The target is isoform 2 of AP-1 complex subunit sigma-1A.

Target sequence: MMRFMLLFSRQGKLRLQKWYLATSDKERKKMVRELMQVVLARKPKMCSFLEWRDLKVVYKRYASLYFCCAIEGQDNELITLELIHRYVELLDKYFGSVCELDIIFNFEKAYFILDEFLMGGDVQDTSTFPFSH

Starting nanobody, numbered sequentially along the chain: QVQLVESGGGLVQAGGSLRLSCAASGYTIDDYIMGWFRQAPGKEREGVAAMFGYINDALYADSVKGRFTISRDKGKNTVYLQMDSLKPEDTATYYCAALDQRGDVEQYWQWGQGTQVTVSS

In silico complex, binder last:
């Protein structure tokens, strides 16, 4: 089970967060701050996987944004990395780019694409997304 | 339920300044992304500036960067847009908007009623 997904900038500025397990606002802020620090401290060539707390973290940078997923121990890191790649492809197709401004000013669509993508387990046919029109 | 009330719009000459205000009720603005959008007649609504309450950071559209400043007053639960060096192309209806950045459920921008800004040459 994915616990949460974060999109944040190279400068450590959170742009989007999605939580799939109930978590208090105080704990979310603490976890986000800690995890961004850990991910941003890693060298560019290090692998996209790390262990953090009781979770596995899968991340990848695209342009100025880090896409970061926290998953449980039984979940597959390689599948999660593929989900990140596919989500980036959907954002790029939908907005024509993957940049902070487009995501933030169209965040309803960015969240909707993420929810449809993860609720389905994987994206089987992007042409049938309800809001992709 | 979020309610947003914009004020501070008006008529101003090119090169002038205005400060828009957005008073929020029904939530604490630190828990939301606060944004300003604008729509000129015959054009699509566009994002102008956004403020991320809990990280105290802001983003601006390229067309307004360096001229506009988004800010907040936590005590008044109010967001501002300081608009300097105004141009006729800034003429639009300006909307305050709020968005729950926690991402628990599908959310849409919650919109104010808008305030008119007209910049004459």
């Amino acid at each position: 089970m994915m616990r949460f997904m974060l999109l944040f900038s190279r400068q450590g500025k959170l742009r989007l967060q999605k939580w799939y397990l109930a978590t208090s606002d105080k704990e979310r802020k603490k976890m986000v701050r800690e995890l961004m620090q850990v991910v941003l401290a890693r060298k560019p060539k290090m692998c996209s996987f790390l262990e953090w707390r009781d979770l596995k973290v899968v991340y990848k940078r695209y342009a100025s944004l880090y896409f970061c997923c926290a998953i449980e121990g039984q979940d597959n890191e390689l599948i999660t990395l593929e989900l990140i790649h596919r989500y980036v492809e959907l954002l790029d197709k939908y907005f024509g780019s993957v940049c902070e401004l487009d995501i933030i000013f169209n965040f309803e669509k960015a969240y909707f694409i993420l929810d449809e993508f993860l609720m389905g387990g994987d994206v089987q046919d992007t042409s049938t997304f309800p809001f992709s029109h | 339920q979020v309610q947003l009330v914009e004020s501070g719009g008006g008529l101003v000459q090119a090169g002038g300044s205005l400060r828009l205000s957005c008073a929020a009720s029904g939530y604490t603005i630190d828990d939301y992304i606060m944004g300003w959008f604008r729509q000129a007649p015959g054009k699509e609504r566009e994002g102008v500036a956004a403020m991320f309450g809990y990280i105290n950071d802001a983003l601006y559209a390229d067309s307004v960067k360096g001229r506009f400043t988004i800010s907040r007053d936590k005590g008044k639960n109010t967001v501002y847009l300081q608009m300097d060096s105004l141009k006729p192309e800034d003429t639009a209806t300006y909307y305050c908007a709020a968005l729950d950045q926690r991402g628990d459920v599908e959310q849409y921008w919650q919109w104010g009623q808008g305030t008119q800004v007209t910049v004459s040459s």

All structures and binding effects here are model predictions, and experiments might show something different.

The first candidate makes the binder substitutions Phe52→Leu/Tyr108→Thr, in CDR2 and CDR3, and predicted binding is reduced. Both replace an aromatic ring with something smaller, but neither design settles into a reliable pose, so contacts cannot explain the loss. The starting design remains the current lead.

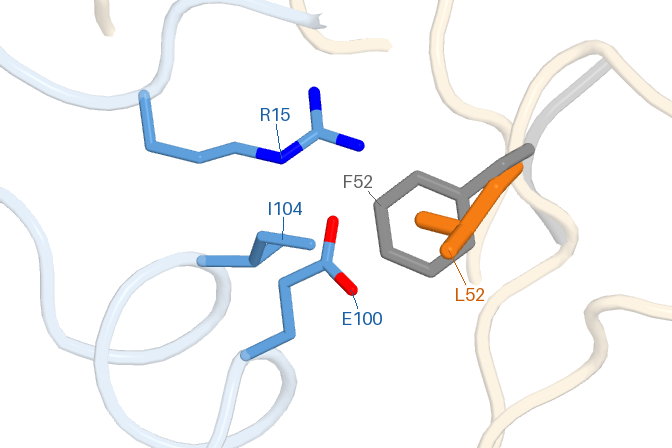
Phe52→Leu near target Arg15, Glu100 and Ile104, with the old binder laid onto the new pose (old side chain gray, new orange, target blue). In every panel, a dashed line is a polar contact in that particular model; the text follows the consensus of the predictions, so the two can differ.

Val105→Arg, in CDR3, is predicted to be helpful. The complex now adopts a defined pose, although Arg105 makes no consistent contact with the target, so the benefit may be indirect. This becomes the current lead.

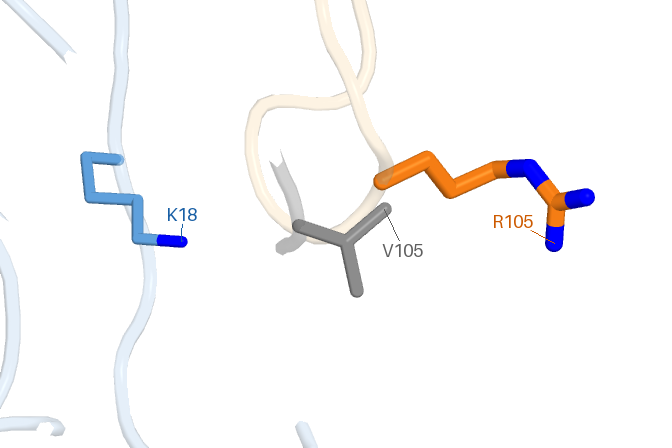
Val105→Arg with target Lys18.

With Gly53→Leu/Leu99→Tyr, predicted binding is greatly improved. Position 53, in CDR2, stays clear of the target. In CDR3, Leu99 had no lasting contact, whereas Tyr99 rests against target Phe107 and Tyr111, helical residues whose rings suit an aromatic partner. Binder Ala50 leaves target Phe105, but binder Ile33 and Phe52 gain target Phe107, and binder Leu59 gains target Ile104. This hydrophobic cluster plausibly explains the pair's benefit, and both substitutions are kept.

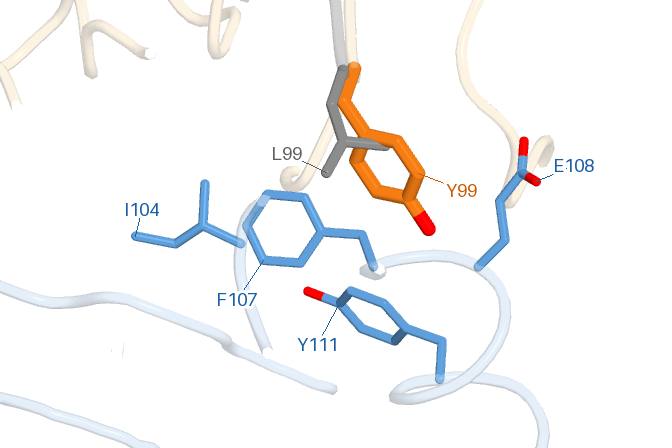
Leu99→Tyr with target Ile104, Phe107, Glu108 and Tyr111.

Arg102→Leu/Gln107→Asn, both in CDR3, is predicted to be very harmful. Arg102 formed a salt bridge with target Asp25 and a backbone hydrogen bond to target Arg28; leucine only grazes them. The shorter Asn107 loses glutamine's contact with target Tyr111, and binder Leu59 leaves target Glu100. Either substitution could be responsible, and neither is kept.

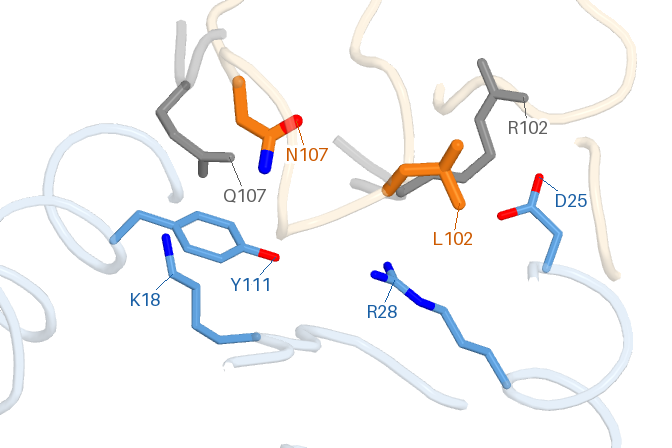
Arg102→Leu/Gln107→Asn with target Lys18, Asp25, Arg28 and Tyr111.

Phe52→Ile alone sharply reduces predicted binding. Phe52 lies against target Arg15, Ile104 and Phe107, and with isoleucine the model no longer finds a reliable pose. Hydrophobicity alone seems insufficient: a broad, flat ring probably spans these residues as a branched chain cannot. Phe52 stays.

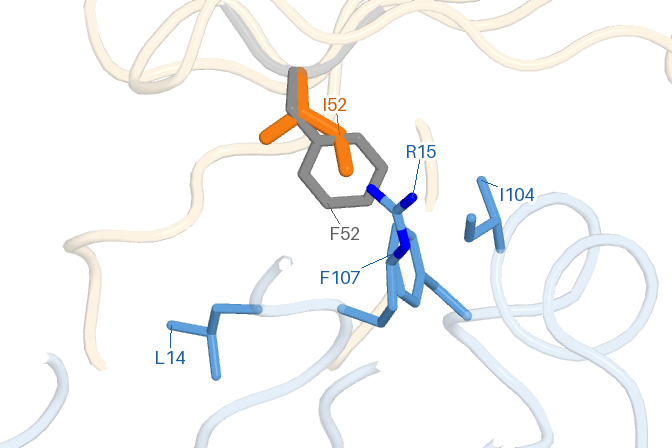
Phe52→Ile, laid onto the earlier design's pose, with target Leu14, Arg15, Ile104 and Phe107.

For Thr28→Ser/Tyr99→Leu, predicted binding is again much reduced. Position 28, in CDR1, has no stable contact either way. Leu99 gives up target Phe107 and Tyr111 and merely brushes target Leu16, while binder Ile33, Phe52 and Leu59 lose the contacts they gained earlier. A new backbone hydrogen bond between binder Gly103 and target Trp19 does not compensate. Losing the tyrosine is the likelier cause, and the pair is discarded.

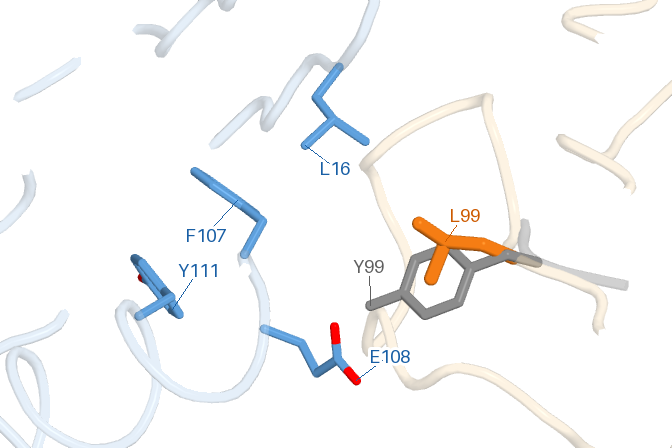
Tyr99→Leu with target Leu16, Phe107, Glu108 and Tyr111.

Gln101→Tyr/Arg102→Lys, in CDR3, leaves predicted binding essentially unchanged. Gln101 only skimmed target Gln17; Tyr101 lies against target Leu14 and Arg15 and forms hydrogen bonds involving backbone atoms with target Leu14 and Gln17. Lys102 retains the bond to target Arg28 but loses the salt bridge to target Asp25. Gains and losses may cancel, and the current lead stands.

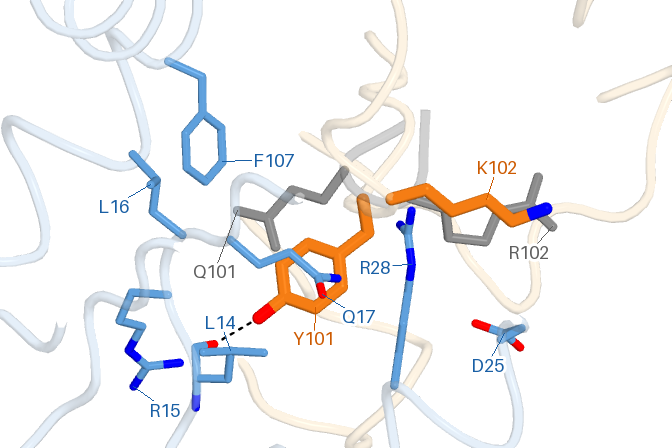
Gln101→Tyr/Arg102→Lys with target Leu14, Arg15, Leu16, Gln17, Asp25, Arg28 and Phe107.

Tyr99→Leu/Tyr108→Arg is predicted to be harmful. Arg108 touches target Glu108, as the tyrosine did, while Leu99 reaches target Phe107 but not Tyr111. Binder Ala50, Tyr54 and Gln107 pick up contacts, yet Ile33, Phe52 and Leu59 lose the same ones as before. The repetition suggests that Tyr99 organizes the surrounding cluster. Both tyrosines stay.

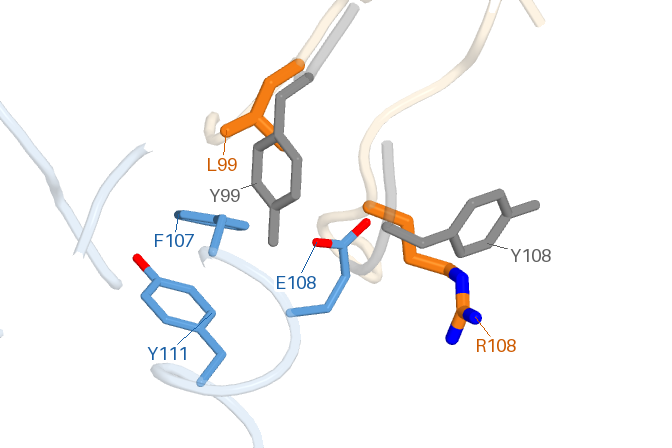
Tyr99→Leu/Tyr108→Arg with target Phe107, Glu108 and Tyr111.

Predicted binding is severely reduced by Tyr99→Lys/Arg102→Pro, and the pose becomes uncertain. Lysine puts a charge where a ring met target Phe107 and Tyr111. Proline removes the salt bridge to target Asp25 and restricts the loop's backbone. Their effects cannot be separated, and both are dropped.

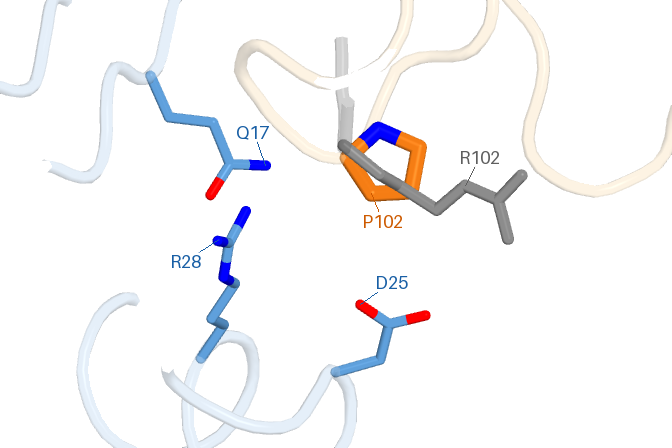
Arg102→Pro with target Gln17, Asp25 and Arg28.

Asp31→Trp/Ala50→Ile, in CDR1 and CDR2, reduces predicted binding. Trp31 reaches target Lys29, where aspartate had no persistent contact, and Ile50 presses against target Ile104 and Phe105, which alanine scarcely met. These added contacts do not explain the loss, though extra bulk may fit poorly. The current lead is retained.

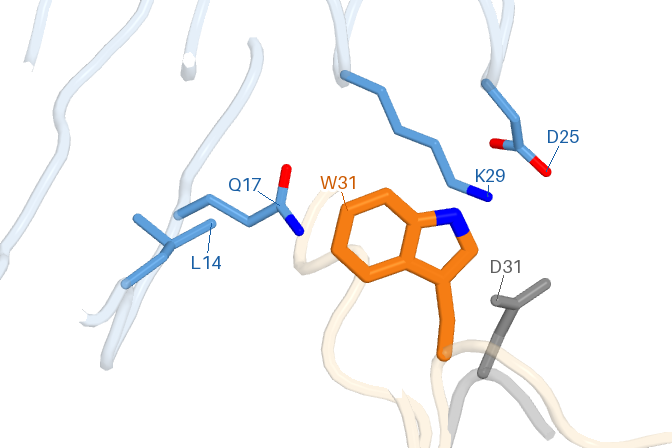
Asp31→Trp with target Leu14, Gln17, Asp25 and Lys29.

Tyr54→Arg/Asp104→Glu is predicted to be harmless but brings no gain. In CDR2, Arg54 trades a glancing contact with target Leu14 for a salt bridge to target Asp25, but also lies against the positive target Lys29, so repulsion may offset attraction. In CDR3, Glu104 preserves aspartate's salt bridge to target Arg28. Neither is adopted.

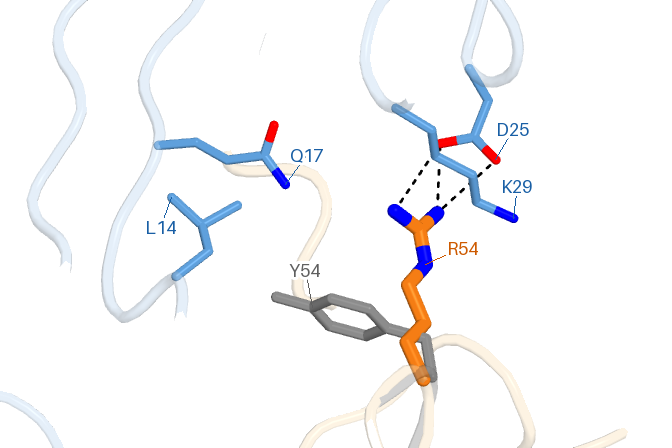
Tyr54→Arg with target Leu14, Gln17, Asp25 and Lys29.

The CDR1 pair Asp31→Glu/Ile33→Phe is predicted to be strongly harmful, leaving no dependable pose. Asp31 had no regular partner, whereas Ile33 sat against target Phe107. A larger ring may crowd the cluster that binder Phe52 and Tyr99 already occupy, although this candidate does not isolate that effect. Both are set aside.

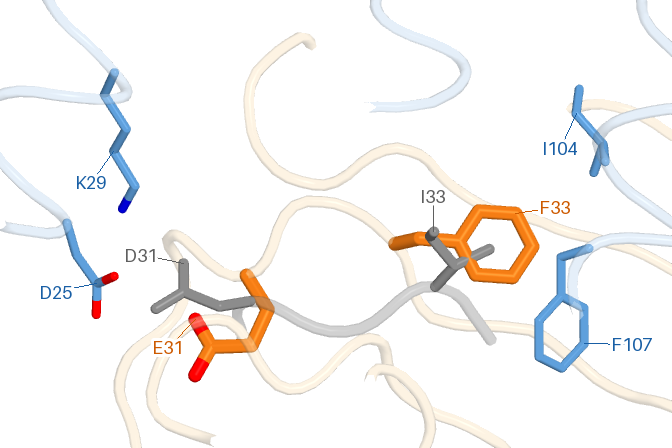
Ile33→Phe/Asp31→Glu with target Asp25, Lys29, Ile104 and Phe107.

With Arg102→Leu on its own, predicted binding is about unchanged. Leucine loses the salt bridge to target Asp25 and only brushes its surroundings, but binder Gln101 now meets target Gln17 and hydrogen-bonds to target Tyr111. The salt bridge therefore looks dispensable, and the earlier large loss points to Gln107→Asn, alone or in combination. The current lead keeps Arg102.

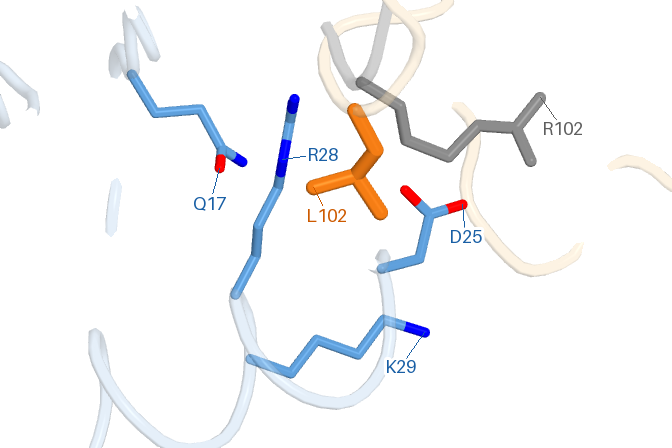
Arg102→Leu with target Gln17, Asp25, Arg28 and Lys29.

Leu53→Ile makes no appreciable difference to predicted binding. Neither side chain engages the target, which fits a position tolerant of this small change in shape. Leu53 stays.

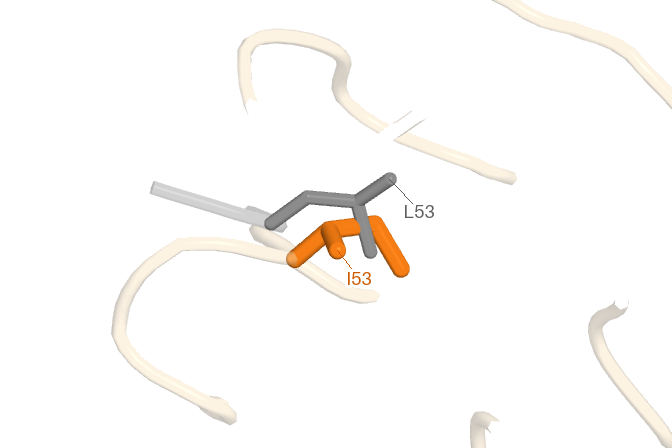
Leu53→Ile, with no target residue close enough to be drawn.

Arg102→Leu/Tyr108→His improves predicted binding. Leu102 gives up the salt bridge but now nestles against target Gln17 and Arg28, while binder Gln101 contacts target Gln17 and Tyr111, hydrogen-bonding to the latter. His108 touches target Glu108 more lightly than tyrosine did, and binder Asp104 loses its salt bridge to target Arg28. Since Leu102 alone was neutral, the gain seems to need His108, perhaps because a smaller ring lets CDR3 settle differently. This becomes the current lead.

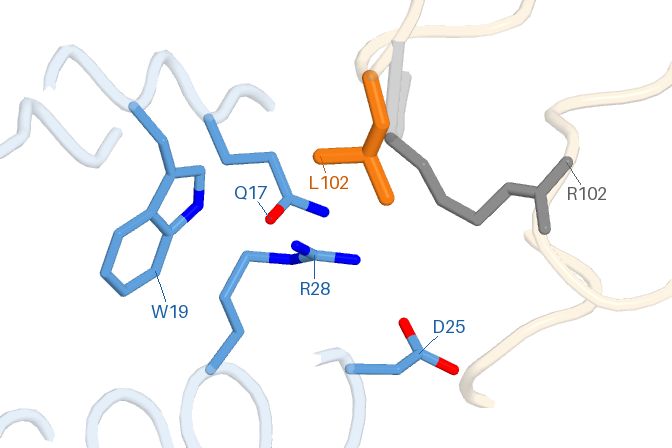
Arg102→Leu with target Gln17, Trp19, Asp25 and Arg28.

Phe52→Glu/His108→Tyr is predicted to be highly harmful, and no reliable pose remains. Tyr108 has already been tolerated alongside Leu102, so most of the damage probably comes from Glu52. Although it could in principle pair with target Arg15, it replaces a ring with a charge beside the hydrophobic target Ile104 and Phe107. Neither is kept.

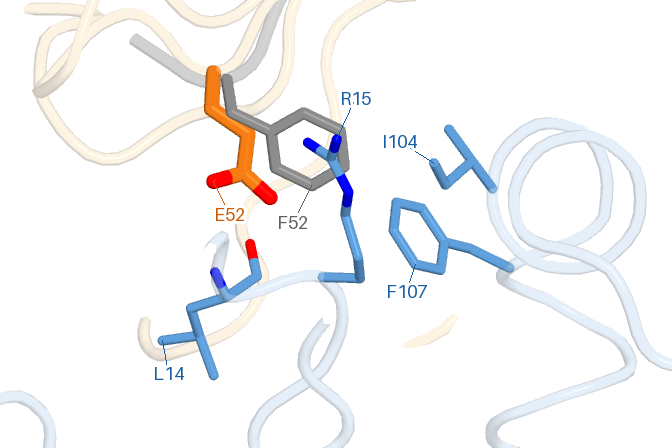
Phe52→Glu, laid onto the earlier design's pose, with target Leu14, Arg15, Ile104 and Phe107.

Under Leu59→Gln/Gln101→Trp, predicted binding is reduced. In CDR2, the polar Gln59 keeps target Arg15 and Ile104 but loses target Leu101. Trp101 lies along target Arg15, Leu16 and Gln17 but forfeits glutamine's hydrogen bonds to target Tyr111 and the Arg15 backbone. Binder Leu102 and Gln107 also lose their contacts. Either substitution may contribute, and the current lead stands.

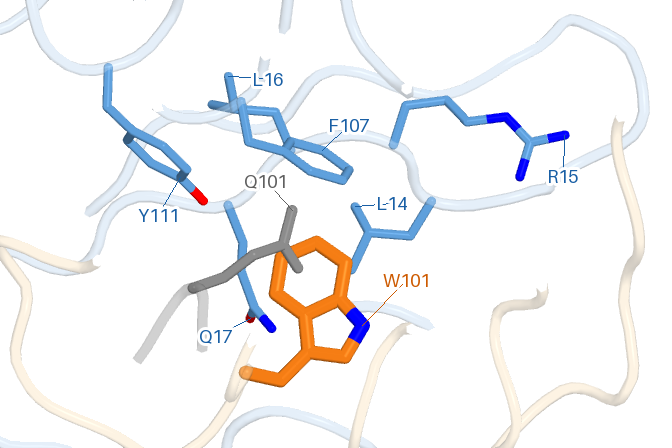
Gln101→Trp with target Leu14, Arg15, Leu16, Gln17, Phe107 and Tyr111.

The best design overall carries Gly53→Leu/Leu99→Tyr/Arg102→Leu/Val105→Arg/Tyr108→His. Its predicted binding is far better than the starting design's, and its interface is modelled with confidence.

Final sequence: QVQLVESGGGLVQAGGSLRLSCAASGYTIDDYIMGWFRQAPGKEREGVAAMFLYINDALYADSVKGRFTISRDKGKNTVYLQMDSLKPEDTATYYCAAYDQLGDREQHWQWGQGTQVTVSS

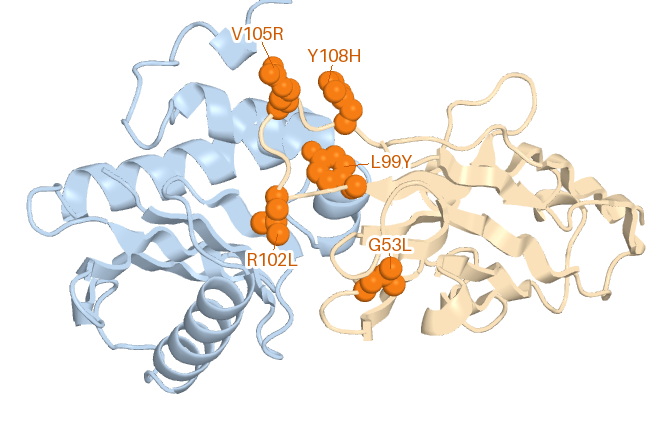
The final complex, with the target pale blue, the binder pale orange and side chains that differ from the start as orange spheres.

The predictions favor a binder that covers the target's hydrophobic helical surface at Leu101, Ile104, Phe105, Phe107 and Tyr111. Aromatic rings at binder positions 52 and 99 appear central, supported by aliphatic Ile33 and Leu59, with framework Phe37 meeting target Phe105 and Trp109 meeting target Phe107 and Glu108. Beside this core, the favored design uses binder Gln101 to link target Tyr111 to the Arg15 backbone, Gln107 to reach target Tyr111, and Leu102 together with His108. Binder Tyr54, Ile55 and Asp57 cover target Lys13 to Arg15, and binder Asp57 and Asp31 pair with target Arg15 and Lys29.

The predictions argue against aliphatic or charged replacements at binder positions 52 and 99 and, less certainly because the substitutions came in pairs, against extra bulk at 33 or 50 and a shorter side chain at 107. Salt bridges to target Asp25 bring no clear predicted advantage, so preserving the fit around target Phe107 and Tyr111 comes first.